# Reshaping an antibody against a bacterial dehydratase

A lysine on one strand of the target meets the starting antibody through a salt bridge, a hydrogen bond and contact with an aromatic ring. The target is a putative pterin-4-alpha-carbinolamine dehydratase from bacteria, and the binder is an antibody Fv. Nothing here is measured: all structures and binding effects are computational predictions.

Target sequence: MQTEKYDQAQIQALLVELNQAHSGWHLEEGKITKQFVFADFVTAFGFMSMVALYAEKMDHHPEWFNVYSKVKVQLTTHDVSGISEKDVRLAKHMDACAASLTEA

Starting design: VH: QVQLVQSGAEVKKPGASVKVSCKASGYTFTGFFMHWVRQAPGQGLEWMGRIATRFGNTKYAPRLQDRVTMTRDTSTSTVYMELSSLRSEDTAVYYCARLSTNQPSYWGQGTTVTVSS VL: DVVMTQSPLSLPVTLGQPASISCKSSQSKNPYDPFVTYNWFQQRPGQSPRRLIYEKILRDSGVPDRFSGSGSGTDFTLKISRVEAEDVGVYYCMQDGIDSITFGQGTRLEIK

Backbone model:
């Protein structure tokens, strides 16, 4: 399946949609970006581990950094030098993982 | 709904200690840090530190780290802040706050601590 | 270590007019510190503070759209497009670092 690049208007609409369910997504350096904050390191690492399984299955991986309880995520699709539906799909999954770890 | 309810006002003499409590309800207590912020009369907000509620790990503001102790009791969903060797400059309203990046902030009602001789 | 400097410290505004508050962080910028975020808080008279803006630009739930944030690097701004009577209070910028929080000194907004 061929990946299509979203234009700026599509990206803004997608950010509005993403942020209605779980807030914090924004553009930074041309990438859709969110900082996740957890209550401790083990939860942050668990979040990254859960996301890793999904990212491997869809063959689409985040750019991310972790220090202690914080995970800063940036999503982009290198094949199109921009944002694609893969980034949005991964973002939604990350929100679901984070919600399951913070609201259980 | 998230609610943070603090213990009542305290009047202390210099050199004493004070312990303020903050009872949380309406959310998973161990899923969030709890912060303490104080405000002297007519002054701005000063961060004192925070506690990671699951295991009790703490981080304190450097100015206060030798006098402040934060603890929690997960069975009652309550955090405590103890400030020792009190000075008149410690007269302030003390707030507990849940400060999460992607959710609104929630603050206790504040506890007035007055230090006077 | 980090100092947050707000300007102005006192801001008298006519009802219905715009207001703007600036904040600058002494943290000049480490590309290895991607976790530092910048926020705006409001404290109305006699109330606990509440957050208005996080990550420089994102409005918290329930915050009116007349509030907006902007900025780049360590310089950022809170704007109120049309000041209302309920906006009276003290506004604080805040830096959320890796292990610590720093508030600005506050800006008192008053209706003149």
């Amino acid at each position: 399946m061929q990946t299509e690049k979203y234009d700026q208007a599509q990206i803004q609409a997608l950010l509005v949609e993403l942020n209605q369910a779980h807030s914090g997504w924004h553009l930074e350096e041309g990438k859709i970006t969110k900082q996740f904050v957890f209550a401790d390191f083990v939860t942050a690492f668990g979040f990254m581990s859960m996301v890793a399984l999904y990212a491997e299955k869809m063959d689409h991986h985040p750019e991310w950094f972790n220090v202690y309880s914080k995970v800063k995520v940036q999503l982009t699709t290198h094949d199109v030098s921009g944002i694609s539906e893969k980034d949005v799909r991964l973002a939604k999954h990350m929100d679901a993982c984070a919600a399951s770890l913070t609201e259980a | 709904q998230v609610q943070l309810v603090q213990s009542g006002a305290e009047v202390k003499k210099p050199g004493a200690s004070v312990k303020v409590s903050c009872k949380a309800s309406g959310y998973t207590f161990t899923g969030f840090f709890m912060h303490w912020v104080r405000q002297a009369p007519g002054q701005g907000l000063e961060w004192m530190g925070r506690i990671a509620t699951r295991f009790g790990n703490t981080k304190y503001a450097p100015r206060l780290q030798d006098r402040v102790t934060m603890t929690r009791d997960t069975s009652t969903s309550t955090v405590y802040m103890e400030l020792s060797s009190l000075r008149s400059e410690d007269t302030a309203v003390y707030y507990c706050a849940r400060l999460s990046t992607n959710q609104p902030s929630y603050w206790g009602q504040g506890t007035t601590v007055t230090v006077s001789s | 270590d980090v100092v947050m400097t707000q300007s102005p410290l006192s801001l008298p505004v006519t009802l219905g007019q715009p207001a703007s508050i600036s904040c600058k962080s002494s943290q000049s910028k480490n590309p290895y510190d991607p976790f530092v975020t910048y926020n705006w808080f409001q404290q109305r008279p006699g109330q606990s503070p509440r957050r208005l803006i996080y990550e420089k630009i994102l409005r918290d739930s329930g915050v009116p759209d007349r509030f907006s944030g902007s900025g780049s690097g360590t310089d950022f701004t809170l704007k109120i497009s049309r000041v209302e009577a309920e906006d009276v209070g003290v506004y604080y910028c805040m830096q959320d670092g890796i292990d610590s929080i720093t508030f600005g000194q506050g800006t008192r907004l008053e209706i003149k």

Numbering runs sequentially along each chain and follows no antibody scheme. Each step makes one mutation in the parent sequence, the best design so far, and is judged against it.

## Step 1

Is heavy-chain p.Gly31Ser good or bad for binding?

Very bad, by prediction, so the parent sequence stays. This CDR-H1 glycine only grazes target Ala39, yet the serine variant cannot be placed reliably. The loop may need glycine's small size or backbone freedom.

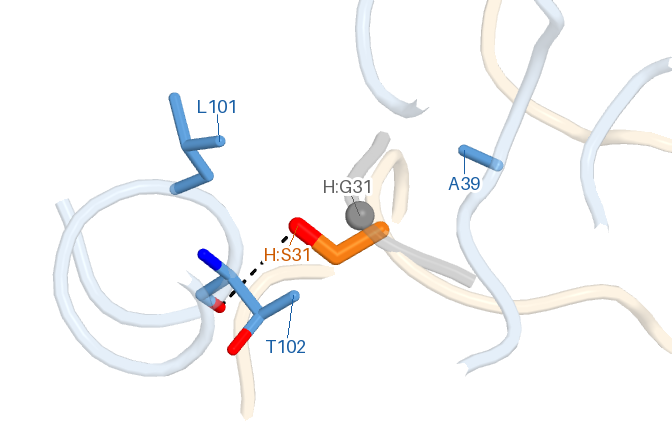
Heavy-chain p.Gly31Ser, with the old residue in gray, the new in orange, and target Ala39, Leu101 and Thr102 in blue. These views use one predicted model apiece and draw its polar contacts as dashes; the description keeps to bonds found in a majority of the models.

## Step 2

What does heavy-chain p.Phe33Tyr do to the interaction?

It greatly loosens the modelled interaction and is dropped. The CDR-H1 phenylalanine rests against target Ala39, Tyr68 and Ser69, while tyrosine leaves the complex uncertain. Its extra hydroxyl may lack room or a hydrogen-bond partner.

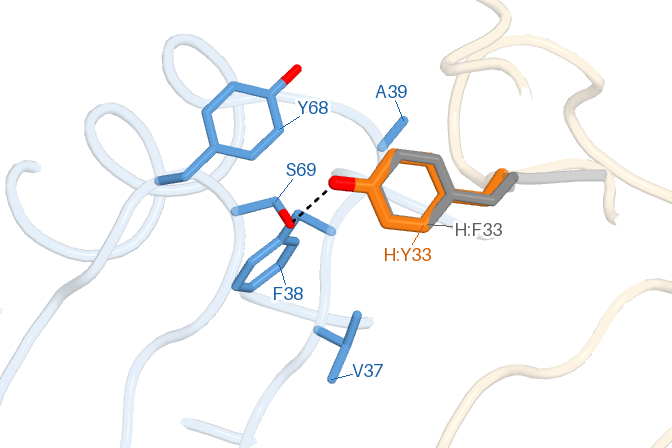
Heavy-chain p.Phe33Tyr beside target Ala39, Tyr68 and Ser69.

## Step 3

What is the binding consequence of light-chain p.Ile57Leu?

Essentially unaltered predicted binding, so isoleucine stays. A faint CDR-L2 contact with target His26 fades, while heavy-chain Thr28 gains contact with target Ala104. This peripheral position seems to accept either branching pattern.

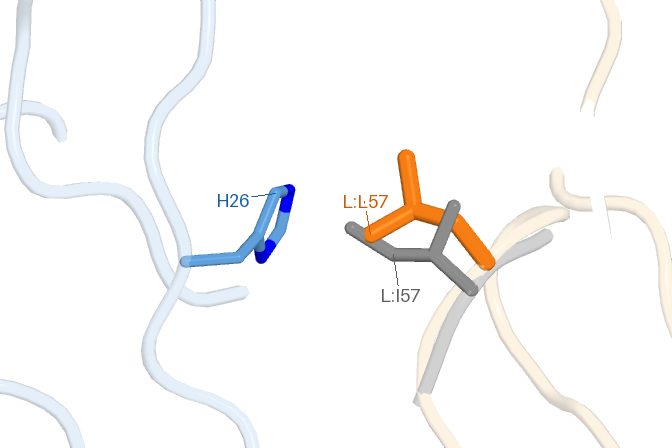
Light-chain p.Ile57Leu near target His26.

## Step 4

Is heavy-chain p.Phe32Thr good or bad for binding?

Bad, in the prediction, and it is not kept. The CDR-H1 ring lightly brushes target Ala39 and Thr102, and threonine yields no dependable arrangement. Such slight contacts hardly explain the loss; perhaps the ring supports its own loop.

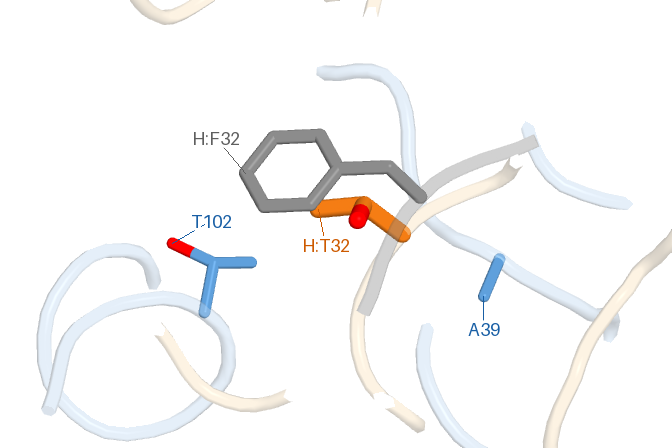
Heavy-chain p.Phe32Thr with target Ala39 and Thr102.

## Step 5

What does light-chain p.Leu58Met do to the interaction?

It is predicted to loosen it, so leucine remains. In CDR-L2, leucine lies against target Gly24, whereas the methionine variant has no trustworthy placement. A compact, branched hydrocarbon may fit that exposed backbone better than a flexible chain.

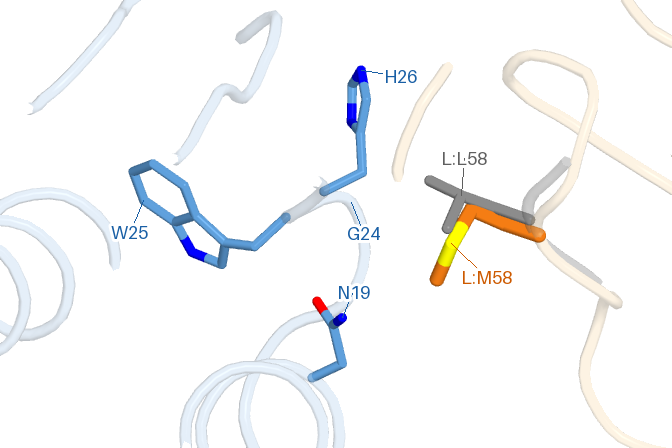
Light-chain p.Leu58Met, overlaid on the parent's pose, with target Gly24, Trp25 and His26.

## Step 6

What is the binding consequence of heavy-chain p.Thr28Tyr?

Sharply reduced predicted binding, and the parent sequence stands. The CDR-H1 threonine skims Thr102, Glu103 and Ala104 at the target's end. With tyrosine the model settles on no clear complex, suggesting that the ring is too bulky here.

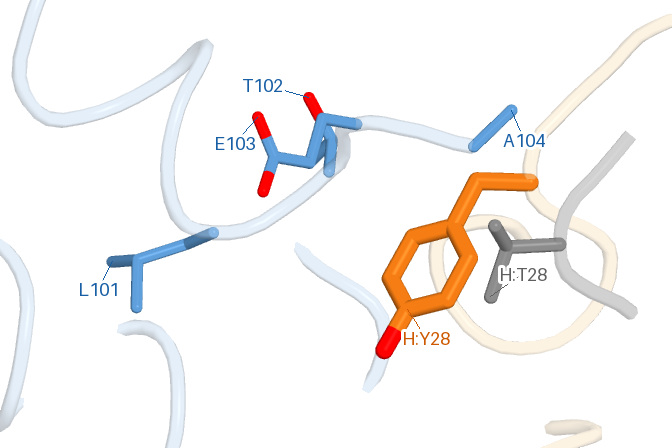
Heavy-chain p.Thr28Tyr near target Thr102, Glu103 and Ala104.

## Step 7

Is heavy-chain p.Gln103Tyr good or bad for binding?

Good, by prediction, and it enters the parent sequence. The CDR-H3 glutamine has no lasting target contact, but tyrosine lies against target Thr102 and Glu103 and hydrogen-bonds to the latter. A broad ring with a polar tip plausibly suits this polar helix end.

Heavy-chain Thr28 and Phe32 also settle against target Glu103 and Thr102, respectively. Hydrogen bonds from the antibody backbone shift: light-chain Phe35 gains one to target Lys70, heavy-chain Asn102 loses its bond to target Ser23, and light-chain Pro34 loses its bond to target Lys72.

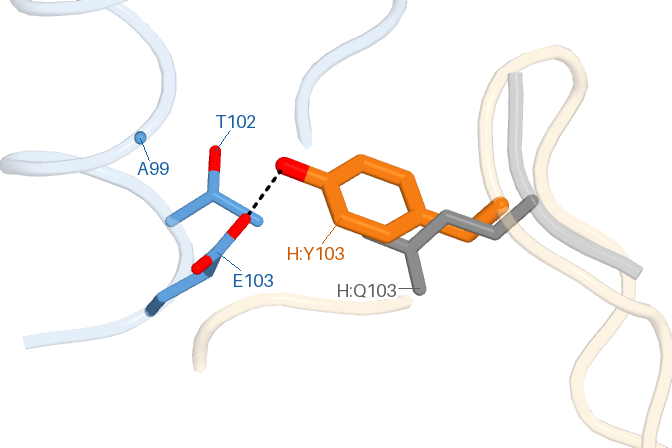
Heavy-chain p.Gln103Tyr with target Ala99, Thr102 and Glu103.

## Step 8

What does heavy-chain p.Phe55Arg do to the interaction?

It tightens the modelled interaction and is carried forward. The CDR-H2 phenylalanine touches target Asp40 and Val42; arginine touches only Asp40, without a salt bridge. The benefit may come from removing a greasy ring beside an acidic residue.

Heavy-chain Arg54 trades its salt bridge to target Asp40 for contact with Ala39, and heavy-chain Asn57 gains a hydrogen bond to target Tyr68. The backbone of light-chain Pro34 regains its bond to target Lys72, while that of Phe35 releases target Lys70.

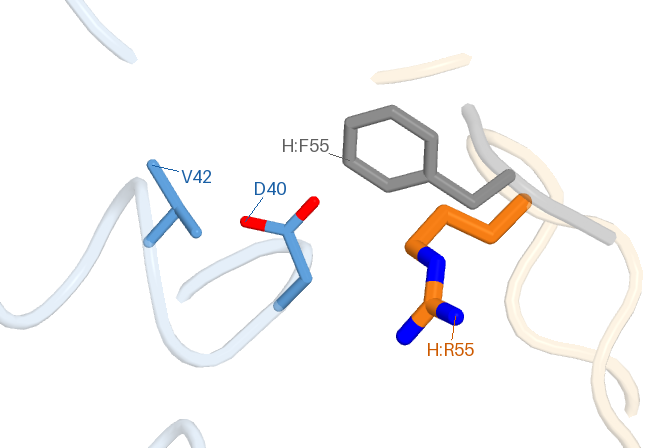
Heavy-chain p.Phe55Arg beside target Asp40 and Val42.

## Step 9

What is the binding consequence of light-chain p.Asp96Met?

Greatly reduced predicted binding, so aspartate stays. This CDR-L3 residue only just reaches target Lys70 in the parent, though they form a salt bridge in the starting design. Methionine gives no reliable complex, possibly because the lysine loses a nearby countercharge.

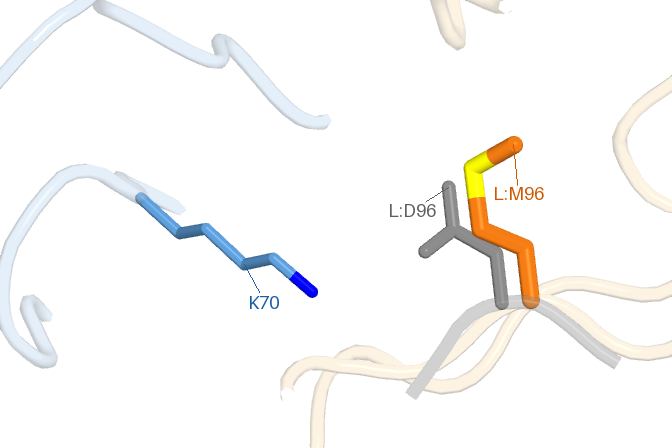
Light-chain p.Asp96Met near target Lys70.

## Step 10

Is light-chain p.Glu55Arg good or bad for binding?

Very bad, as computed, and it is discarded. The CDR-L2 glutamate sits against target His26, while arginine leaves the antibody's position in doubt. A longer, positive side chain may be unwelcome near target Lys34 and Lys72.

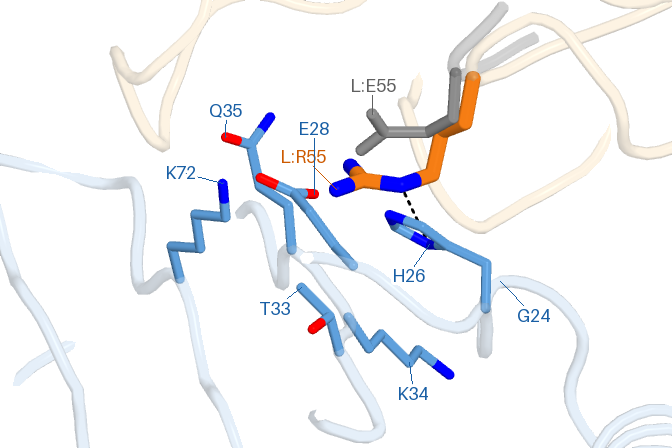
Light-chain p.Glu55Arg with target His26, Glu28, Lys34 and Lys72.

## Step 11

What does light-chain p.Ile98Asn do to the interaction?

Nothing notable; the predicted interaction holds and the parent sequence is unchanged. The CDR-L3 isoleucine contacts target Val67, whereas asparagine merely grazes Lys70. Light-chain Ile57 loses contact with target His26, and light-chain Gly97 loses its backbone bond to target Lys70. These contacts appear dispensable here.

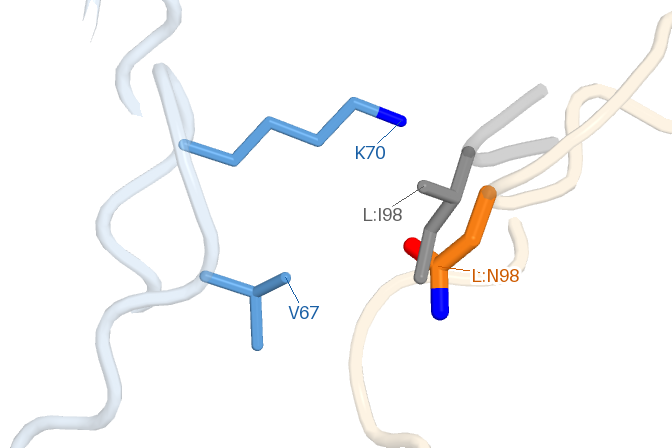
Light-chain p.Ile98Asn near target Val67 and Lys70.

## Step 12

What is the binding consequence of heavy-chain p.Thr28Ser?

Much the same predicted binding, so threonine is retained. Both touch target Glu103, but the hydrogen bond moves from the backbone of Glu103 to that of Ala104. Light-chain Ile57 slips off target His26. Threonine's methyl group seems to add little.

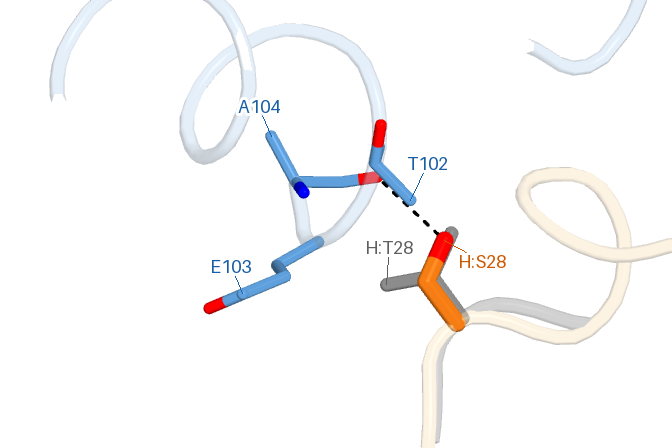
Heavy-chain p.Thr28Ser with target Thr102, Glu103 and Ala104.

## Step 13

Is light-chain p.Phe35Glu good or bad for binding?

Very bad, the prediction says, and phenylalanine stays. This CDR-L1 residue nestles among target Phe65, Asn66, Val67, Lys70, Val71 and Lys72, its backbone hydrogen-bonded to Gln35. Glutamate produces no credible placement, probably because a charged group cannot replace a ring covering so much nonpolar surface, even with lysines nearby.

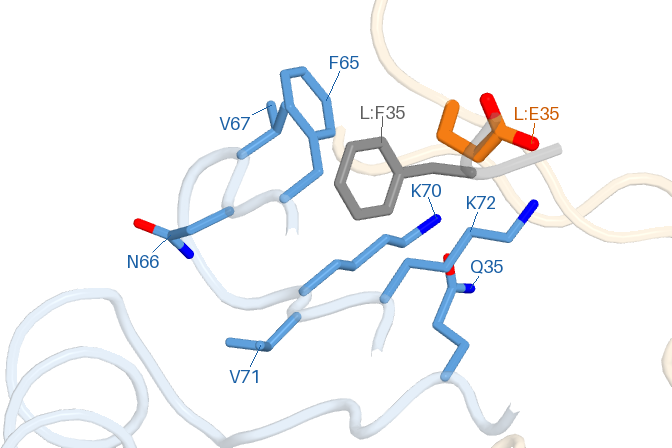
Light-chain p.Phe35Glu among target Gln35, Phe65, Val67, Lys70 and Lys72.

## Step 14

What does light-chain p.Leu58Gln do to the interaction?

It severely loosens the computed interaction and is rejected. Leucine now covers target Gly24 and His26, and with glutamine the bound arrangement is unclear. Glutamine shares methionine's flexibility and adds polarity, which may explain its larger penalty.

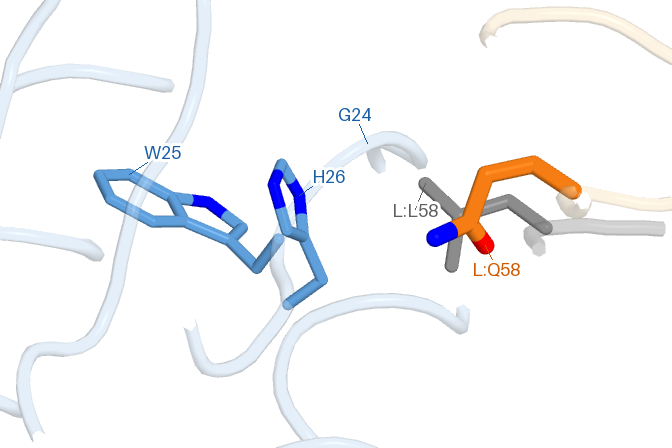
Light-chain p.Leu58Gln beside target Gly24, Trp25 and His26.

## Step 15

What is the binding consequence of light-chain p.Tyr54Leu?

Reduced predicted binding, so tyrosine remains. This framework residue rests on target Gly24 and hydrogen-bonds to its backbone. Leucine only skims Ser23 and Gly24, probably lacking both the reach and the hydroxyl.

Heavy-chain Arg54 swaps contact with target Ala39 for the Asp40 salt bridge. Heavy-chain Asn102 leaves target Lys34 to touch Phe36 and bond to the Val37 backbone, and light-chain Ile57 loses target His26. The new contacts apparently do not compensate.

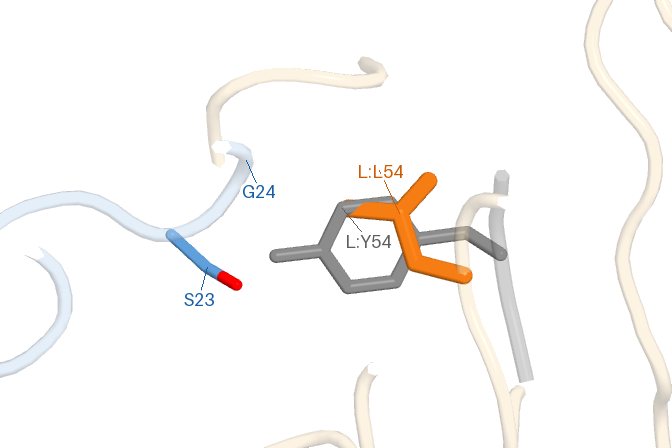
Light-chain p.Tyr54Leu with target Ser23 and Gly24.

## Step 16

Is light-chain p.Pro34Ile good or bad for binding?

Good, as modelled, and it joins the parent sequence. Isoleucine keeps this CDR-L1 position's backbone hydrogen bond to target Lys72 and adds contact with Phe65, although light-chain Phe35 loses touch with target Val71. Covering the target's aromatic ring with a branched hydrocarbon is the likely gain.

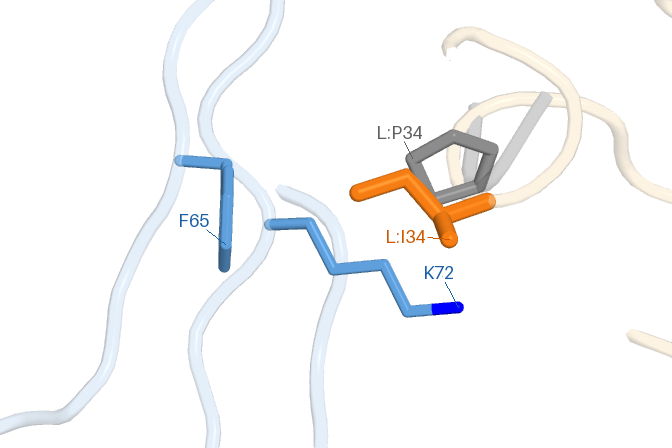
Light-chain p.Pro34Ile beside target Phe65 and Lys72.

## Step 17

What does heavy-chain p.Arg55Ser do to the interaction?

Little; the interaction is expected to hold, and arginine stays. Contact with target Asp40 disappears, as does the bond from heavy-chain Asn57 to target Tyr68. This suggests that step 8 owes more to losing phenylalanine than to gaining a positive charge.

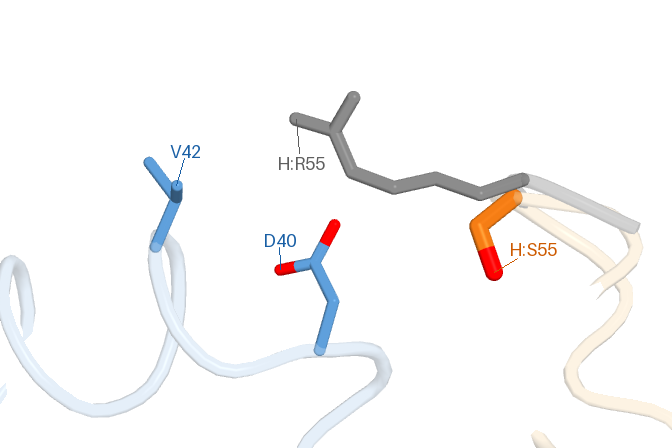
Heavy-chain p.Arg55Ser near target Asp40 and Val42.

## Step 18

What is the binding consequence of heavy-chain p.Thr28Asn?

Roughly unaltered predicted binding, leaving the parent sequence in place. Threonine touches target Glu103 and bonds to its backbone; asparagine bonds to the Thr102 backbone and touches Glu103 and Ala104. Small polar residues seem interchangeable here, unlike bulky tyrosine.

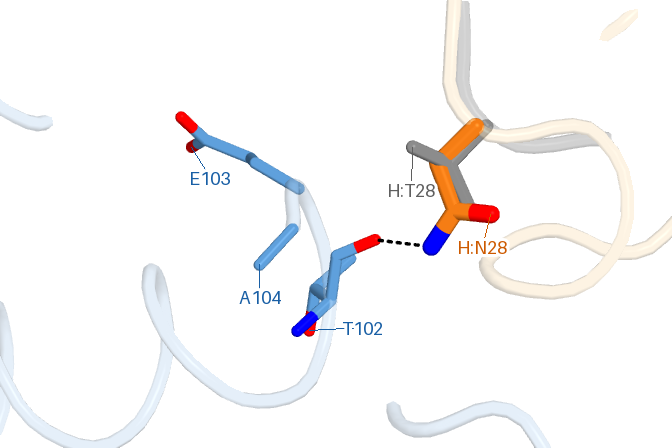
Heavy-chain p.Thr28Asn beside target Thr102, Glu103 and Ala104.

## Which design ranks highest?

The best design carries heavy-chain p.Phe55Arg + p.Gln103Tyr and light-chain p.Pro34Ile. Its predicted binding is far better than that of the start, and its interface is modelled with confidence.

Final sequence: VH: QVQLVQSGAEVKKPGASVKVSCKASGYTFTGFFMHWVRQAPGQGLEWMGRIATRRGNTKYAPRLQDRVTMTRDTSTSTVYMELSSLRSEDTAVYYCARLSTNYPSYWGQGTTVTVSS VL: DVVMTQSPLSLPVTLGQPASISCKSSQSKNPYDIFVTYNWFQQRPGQSPRRLIYEKILRDSGVPDRFSGSGSGTDFTLKISRVEAEDVGVYYCMQDGIDSITFGQGTRLEIK

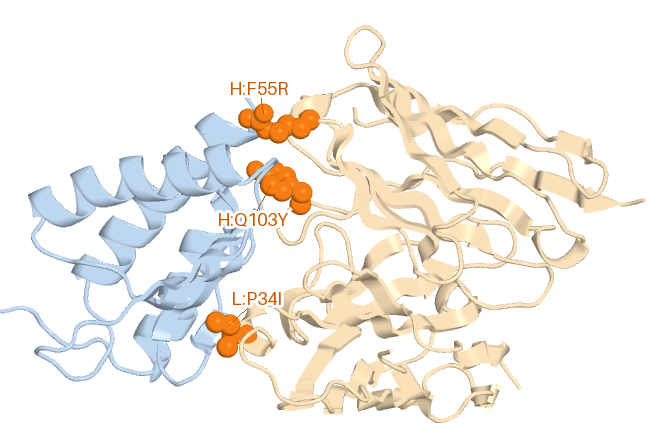
The whole final complex, with the target pale blue, the antibody pale orange and the side chains that differ from the start as orange spheres.

## What does this target want from a binder?

On the light chain, the predictions favor hydrophobic cover for the target strand bearing Phe65 and Val67, supplied by aromatic Phe35 and branched Ile34. They favor light-chain Tyr54 and Leu58 over target Gly24, with acidic Glu55 and Asp96 facing target His26 and Lys70, respectively.

On the heavy chain, they favor Tyr103 against target Thr102 and Glu103, a small polar residue at 28, glycine at 31 and phenylalanines at 32 and 33. Position 55, beside target Asp40, appears to prefer a polar side chain, charged or not.

Light-chain positions 57 and 98 tolerate the mutations tried. The predictions argue against adding bulk or removing rings in CDR-H1, replacing the light-chain acids at 55 and 96, shortening light-chain Tyr54, or putting polar or flexible side chains in place of light-chain Phe35 and Leu58.